# Substitutions in a nanobody against an ArsR-type domain

## The starting design

The starting design was a nanobody set against a largely helical surface of an HTH arsR-type domain-containing protein from Actinophytocola sp.

Target sequence: MDHDEVAERRFDVSRALDNRVRLAVLCALAAGDVPVADLVERMGGTVPGHLTVLRAAGLVDTGLAGRVRLASLHVVALLRALDAVASVERQPSG

Starting nanobody: QVQLQESGGGLVQAGGSLRLSCAASERTLSDFSVGWFRQAPGREREFLAQISWNGASTYYAESVKDRTTISRDNAKNTVYLEMNNLNADDTGIYFCAAAFLSFPYDPMFLVYWGQGTQVTVSS

Structure prediction before any mutation:
């Protein structure tokens, strides 16, 4: 609610993004919700621990059927912005 | 979940050309970079080429860049791989795979994989 809470949330989000497996999980979920088992099959046994970090940062939710999804479309926008910044030298040139 | 389907494989004579297609159903590839890989029996999967989601950037493995072209047609929701001057070392299963936006190609970021298409180069 206040500025201190928002600042802490920004650090939590930044910390959660500083991991290749967690980024890969988020990218997979941008295409749609996925069963946890499928994420484990694709990305390995560390996924459940990474999902805990992502949930704590407010980036993903887990539903009743064991499916994982992005917490909001803001997470998709975040991934698009991250890609845009990282791709400055790779912008479309036609 | 989107399925990628490779087509265009089969038996090819040495010195001939390969033209593969990677198509997606039920979802557009327009937010996805696509790469082509191959795997010979008993060997590790080898990166061949990738094309960014918007087609502006392409990257090729050094070993094949002089004879390989990757392209995309987002209206047809398809990515193509052309490779010329084939030899026996090009025999293997060829896979396409997709990553969200321009995120780097490493197996962990690949969201969708095709099932693969066999290419056999005869001498």
């Amino acid at each position: 609610m206040d500025h201190d809470e928002v600042a802490e949330r920004r650090f939590d989000v930044s910390r959660a993004l500083d991991n290749r497996v967690r980024l890969a999980v988020l990218c997979a979920l941008a295409a749609g919700d996925v069963p946890v088992a499928d994420l484990v099959e694709r990305m390995g046994g560390t996924v459940p621990g990474h999902l805990t970090v992502l949930r704590a940062a407010g980036l993903v939710d887990t539903g009743l059927a064991g499916r994982v999804r992005l917490a909001s479309l803001h997470v998709v926008a975040l991934l698009r912005a991250l890609d845009a910044v990282a791709s400055v030298e790779r912008q479309p040139s036609g | 979940q989107v399925q990628l389907q490779e087509s265009g494989g089969g038996l090819v004579q040495a010195g001939g050309s390969l033209r593969l297609s990677c198509a997606a159903s039920e979802r557009t590839l327009s937010d996805f970079s696509v790469g082509w890989f191959r795997q010979a029996p008993g060997r590790e999967r080898e990166f061949l080429a990738q094309i960014s989601w918007n087609g502006a950037s392409t990257y090729y493995a050094e070993s094949v860049k002089d004879r390989t072209t990757i392209s995309r047609d987002n209206a047809k929701n398809t990515v193509y791989l052309e490779m010329n001057n084939l030899n026996a070392d090009d025999t293997g299963i060829y896979f396409c795979a997709a990553a969200f936006l321009s995120f780097p190609y490493d197996p962990m970021f690949l969201v969708y994989w095709g099932q693969g298409t066999q290419v056999t180069v005869s001498s």

Residues are numbered sequentially along each chain, without an antibody numbering scheme. All structures and effects on binding described here came from computation rather than experiment.

CDR3 supplied most of the interface. Its F100, M108, F109 and V111 covered a mostly nonpolar target patch that included V21, L23, A24, C27, A28, A30, M43 and L79. Binder L101 lay against target R80 and D83, and binder D106 formed a salt bridge with target R20. In CDR1, D31 paired with target R80, while the binder's R27, F32 and Y112 gathered around target A31.

## F32G

F32, in CDR1, rested against target A31. Replacing it with glycine was predicted to weaken binding, and the mutant had no reliable pose. Glycine removes the ring and frees the backbone, so both packing and loop shape may have suffered.

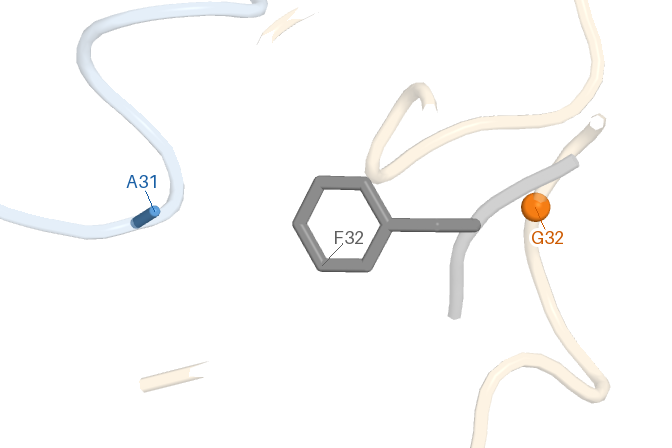
F32G beside target A31, with the old side chain in gray, the new one in orange and the target in blue. These views use one predicted model apiece and draw its polar contacts as dashes; the text follows the consensus of the predictions, so the two can differ.

## F109D

The CDR3 ring of F109 covered target L23, A24 and C27. With aspartate there, the modelled interface deteriorated sharply, and no dependable pose emerged. A carboxylate is costly to strip of water, and this nonpolar patch probably offered nothing in return.

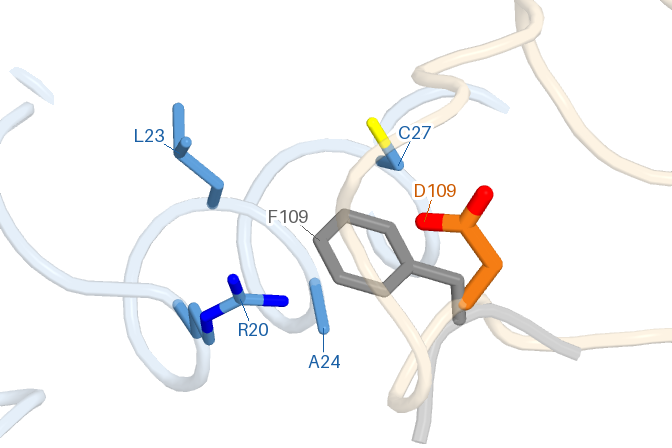
F109D with target R20, L23, A24 and C27.

## A56D+S57W+F103H

None of these residues, A56 and S57 in CDR2 or F103 in CDR3, touched the target consistently. The mutant scored far below the starting design and could not be placed with confidence. The original contacts did not explain this, and the effects of added charge, added bulk and a more polar ring could not be separated.

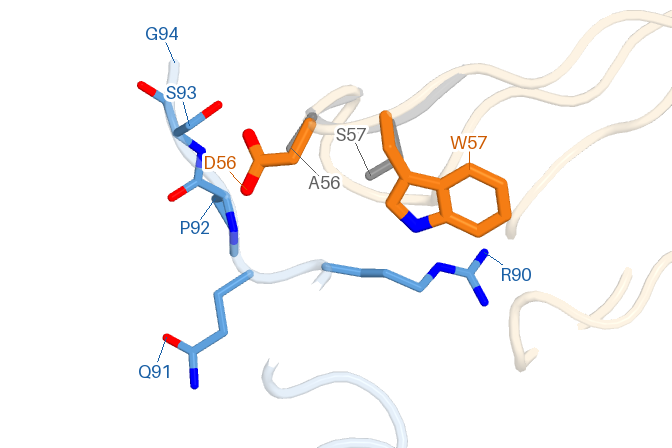
S57W and A56D laid onto the earlier pose, with target R90, Q91, P92, S93 and G94.

## D31N+F32Y+M108L

Binder D31 formed a salt bridge with target R80, F32 leaned on target A31, and M108 lay across target V21, A24 and M43. Together the substitutions were predicted to strengthen binding, and this mutant became the working design.

The pose shifted. N31 made a backbone hydrogen bond with target R80, Y32 only grazed target A31, and L108 settled on target R20 and V21. Binder P107, F109 and L110 gained contacts with target R42, while binder R27 and Y112 left target A31. The new seating of CDR3 may have supplied the gain, but no single substitution could be credited.

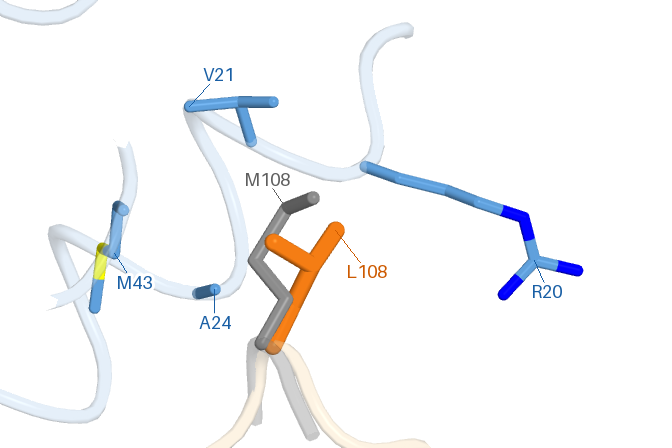
M108L with target R20, V21, A24 and M43.

## F100Y

In the working design, F100 nestled among target C27, A30, V76, L79 and R80. Tyrosine added only a hydroxyl, yet the mutant scored far lower and lacked a credible pose. The site probably fitted phenylalanine closely, with little room or hydrogen bonding available for a polar tip.

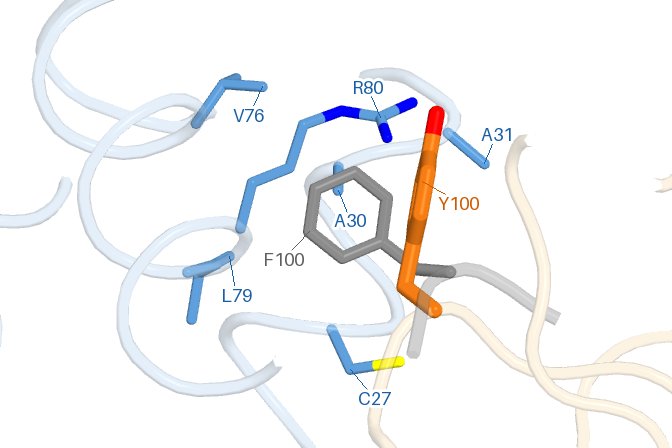
F100Y with target C27, A30, A31, V76, L79 and R80.

## L101K

Binder L101 lay against target C27 and D83. Lysine was predicted to weaken binding greatly, and no pose could be trusted. Despite the nearby aspartate, this position seemed to need nonpolar packing more than a complementary charge.

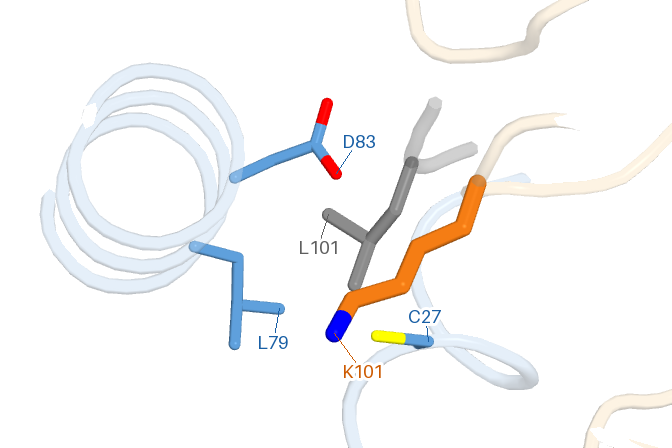
L101K with target C27, L79 and D83.

## N31T

N31, in CDR1, had a backbone hydrogen bond with target R80. The threonine mutant scored about level with the working design and was not adopted. T31 hardly reached R80, while binder S102 gained a hydrogen bond to target S87. Either the lost bond mattered little or the new one offset it.

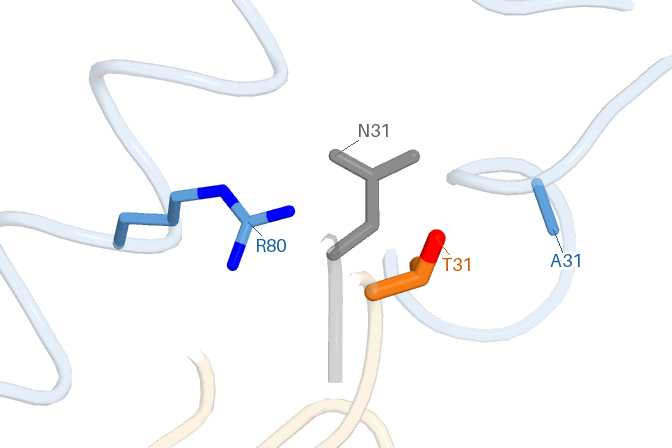
N31T with target A31 and R80.

## P107E

P107, in CDR3, was linked to target R42 by a backbone hydrogen bond. With glutamate the modelled interface improved, and the substitution was carried forward. E107 merely brushed R42, so direct contacts did not account for the gain. A more flexible loop, or long-range attraction to the target's arginines, might have contributed.

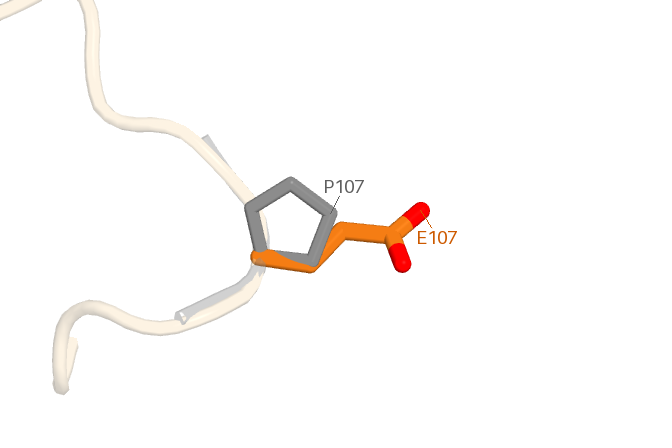
P107E, with no target residue near enough to be drawn.

## F100M+L101R+L110P

Binder F100 occupied the site around target C27 and L79, L101 touched target C27 and D83, and L110 rested on target R42. This mutant scored far below the working design, with no convincing pose. Losing the ring, charging position 101 and constraining the backbone with proline were all plausible causes, the second echoing L101K.

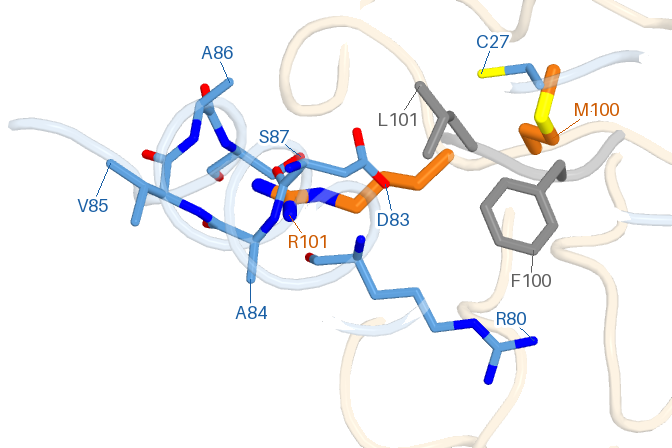
F100M and L101R laid onto the earlier pose, with target C27, R80, D83, A84, V85, A86 and S87.

## W53S+E107P+L108E

W53, in CDR2, lay against target R80. In CDR3, E107 skimmed target R42 and L108 covered target R20 and V21. The combination was predicted to weaken binding substantially.

The pose moved, and although binder F100 gained a backbone hydrogen bond with target R80, S53 scarcely touched that arginine. Neither P107 nor E108 held a steady contact. Lost packing at 53 and 108 probably added to the cost of undoing P107E.

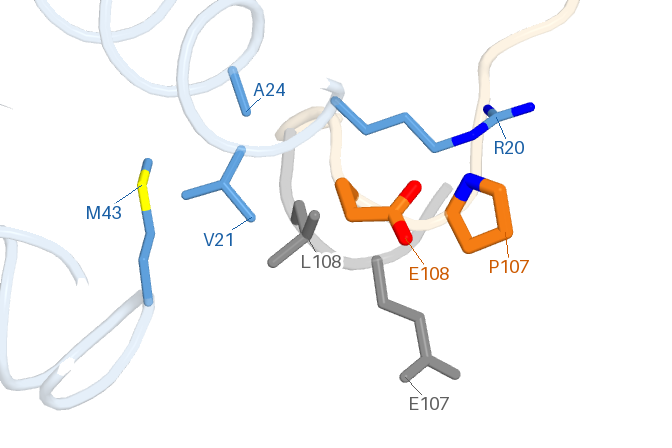
L108E and E107P with target R20, V21, A24 and M43.

## L110Y+V111Y+Y112W

At the end of CDR3, L110 rested on target R42, while V111 and Y112 by then had no steady target contact. The mutant scored above the working design and replaced it.

In a shifted pose, Y111 spread across target A28, L39, R42 and M43, and W112 covered target A28 and A31. Y110 only grazed R42. Binder L101 and F103 reached target L23 and binder L108 reached target A24, though binder S102 lost a hydrogen bond to target D83. The larger rings likely helped by covering nonpolar surface that their predecessors had left open.

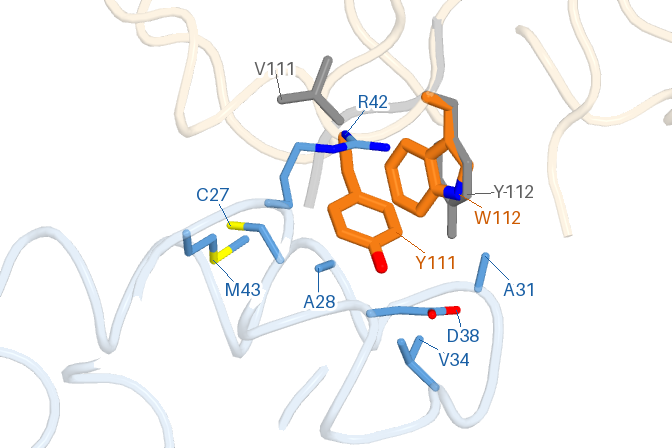
V111Y and Y112W, with the old binder laid onto the new pose, beside target C27, A28, A31, V34, D38, R42 and M43.

## N31S+F100L+L108K

Binder N31 had its backbone hydrogen bond with target R80, F100 sat in its site around target C27 and L79, and L108 spanned target R20, V21, A24 and M43. The modelled interface deteriorated severely, leaving no reliable pose. Leucine may have underfilled the phenylalanine site, and lysine brought positive charge toward nonpolar surface and R20, but the individual costs were unresolved.

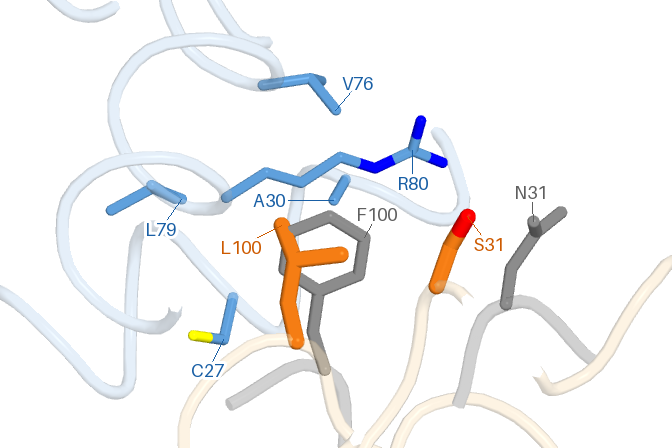
F100L and N31S with target C27, A30, V76, L79 and R80.

## Y32F+A99S+Y111V

Binder Y32 lightly touched target A30 and A31, A99 had no steady contact, and Y111 covered target A28, L39, R42 and M43. The mutant scored below the working design.

F32 now rested on target A31 and S99 grazed target C27, but V111 retained only A28, and binder L101 lost target L23. Reduced coverage at 111 was a likely cause, although it was not tested alone.

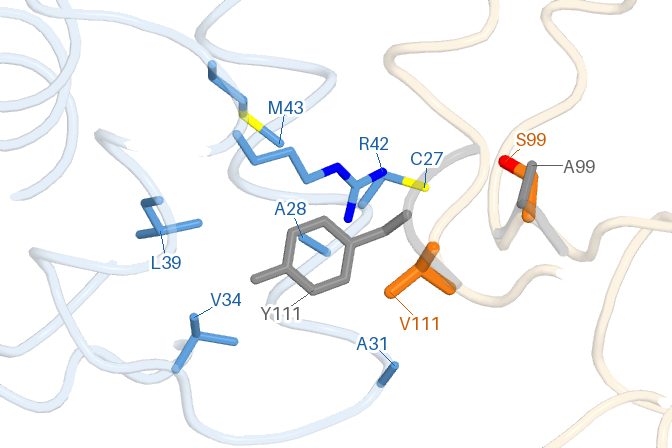
Y111V and A99S with target C27, A28, A31, V34, L39, R42 and M43.

## N31D+Y111V+W112Y

These substitutions restored starting residues. Before them, N31 had a backbone hydrogen bond with target R80, Y111 reached from target A28 to M43, and W112 covered target A28 and A31. Predicted binding weakened markedly.

D31 regained its salt bridge with R80, but V111 touched only A28 and Y112 only A31. Binder L108 also lost target R20, V21 and A24. The recovered charge pair apparently could not compensate for so much lost packing.

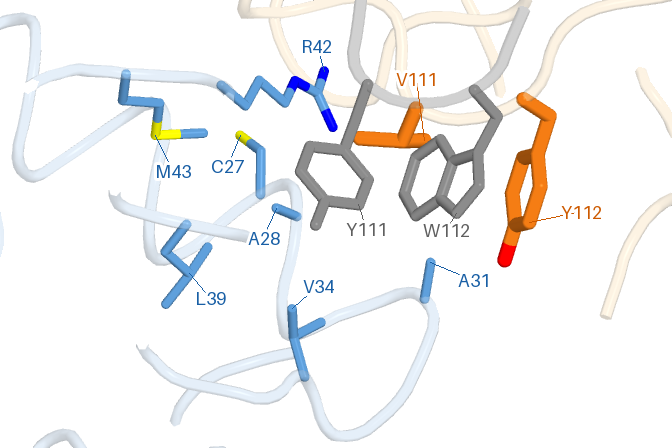
Y111V and W112Y with target C27, A28, A31, V34, L39, R42 and M43.

## W53R

The CDR2 tryptophan lay against target R80. Arginine was predicted to strengthen binding, and it entered the working design.

R53 still lay along R80, despite their like charges, and formed a salt bridge with target D83. Binder F100 also gained a backbone hydrogen bond with R80. Arginine's long chain and flat guanidinium group probably preserved the packing while adding a charge partner for D83.

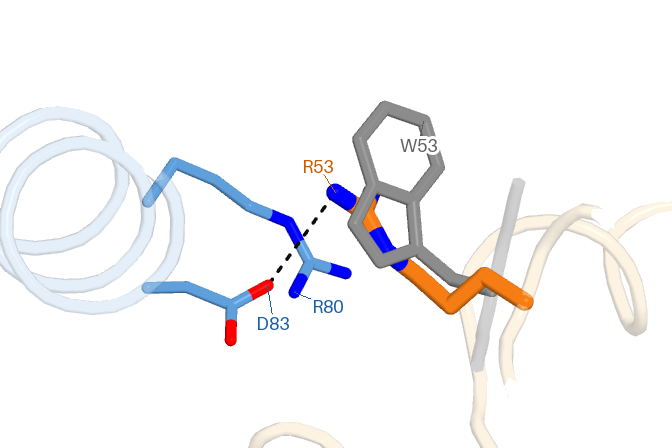
W53R with target R80 and D83.

## R53W+A56R+A99S

Binder R53 engaged target R80 and D83, whereas A56 and A99 had no steady contact. Here the modelled interface deteriorated.

W53 only skimmed R80 and D83, and neither R56 nor S99 found a partner. Binder F100 lost its hydrogen bond with target R80, and binder F103 left target L23. The result was consistent with losing the benefit of R53, though the other substitutions may have contributed.

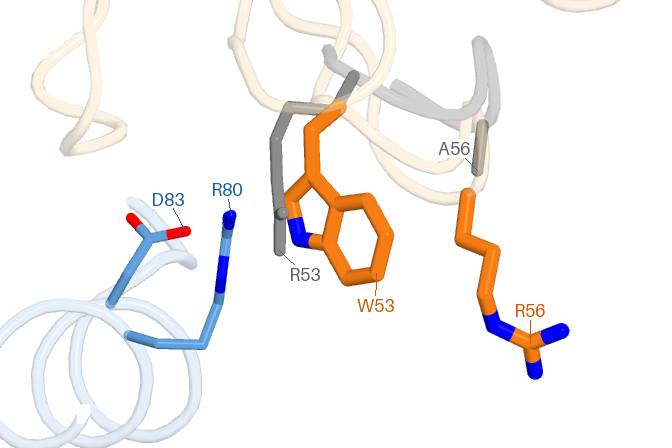
R53W and A56R with target R80 and D83.

## R53E

Binder R53 lay along target R80 and paired with target D83. Reversing its charge gave a mutant that scored below the working design.

E53 formed a salt bridge with R80 but sat close to the like-charged D83. Each residue therefore had both an attractive and a repulsive neighbour. Arginine's advantage probably came from pairing with D83 while also packing against R80.

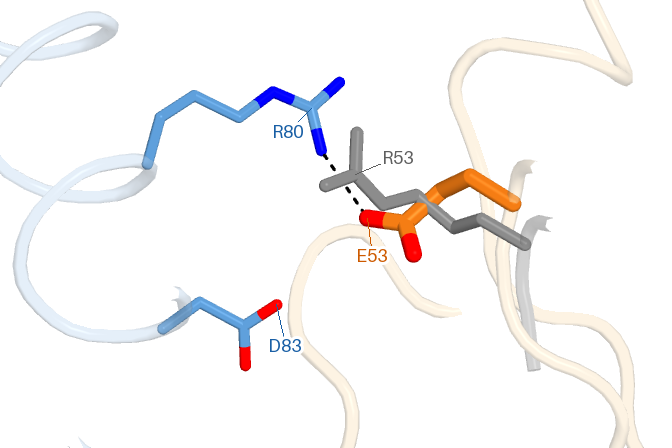
R53E with target R80 and D83.

## V34I

Binder V34, in CDR1, made no steady contact with the target. Isoleucine left predicted binding essentially unchanged and was not kept. I34 had no steady contact either, so the extra carbon was apparently tolerated without adding to the interface.

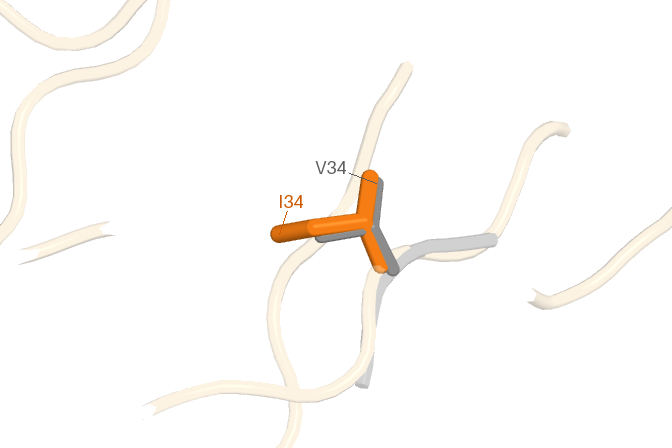
V34I, with no target residue close enough to be shown.

## The final design

The best design overall was the working design reached with W53R. It carried D31N+F32Y+W53R+P107E+M108L+L110Y+V111Y+Y112W, scored far above the start and had a confidently predicted interface.

Final nanobody: QVQLQESGGGLVQAGGSLRLSCAASERTLSNYSVGWFRQAPGREREFLAQISRNGASTYYAESVKDRTTISRDNAKNTVYLEMNNLNADDTGIYFCAAAFLSFPYDELFYYWWGQGTQVTVSS

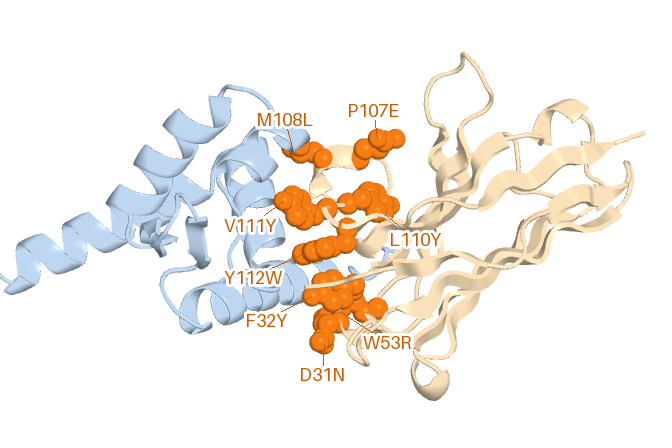
The whole final complex, with the target in pale blue, the binder in pale orange and side chains that differ from the start as orange spheres.

## What the predictions favored for this target

The predictions favored a hydrophobic CDR3 core: phenylalanine at binder 100 against target C27, A30 and L79, leucine at 101 beside target L23 and C27, and phenylalanine at 109 over target L23, A24 and C27. Leucine at 108 covered target V21, A24 and M43. Large aromatics, Y111 and W112, extended the coverage across target A28, A31, L39 and R42, although their benefit was seen only in combinations.

Charge was favored around this core. Binder R53 paired with target D83, binder D106 paired with target R20 at both start and finish, and glutamate was preferred to proline at 107 without a clear contact to explain it. Binder position 31 accepted asparagine or threonine, and the final design kept an aromatic ring at 32.

The changes to avoid were charge at binder 101 or 109, a hydroxyl on F100, glycine at 32 and glutamate in place of R53. Mutants that charged position 108 or shrank Y111 also scored lower, always alongside other substitutions. Overall, the models favored close nonpolar packing on the target's helices, with salt bridges added where they left that packing intact.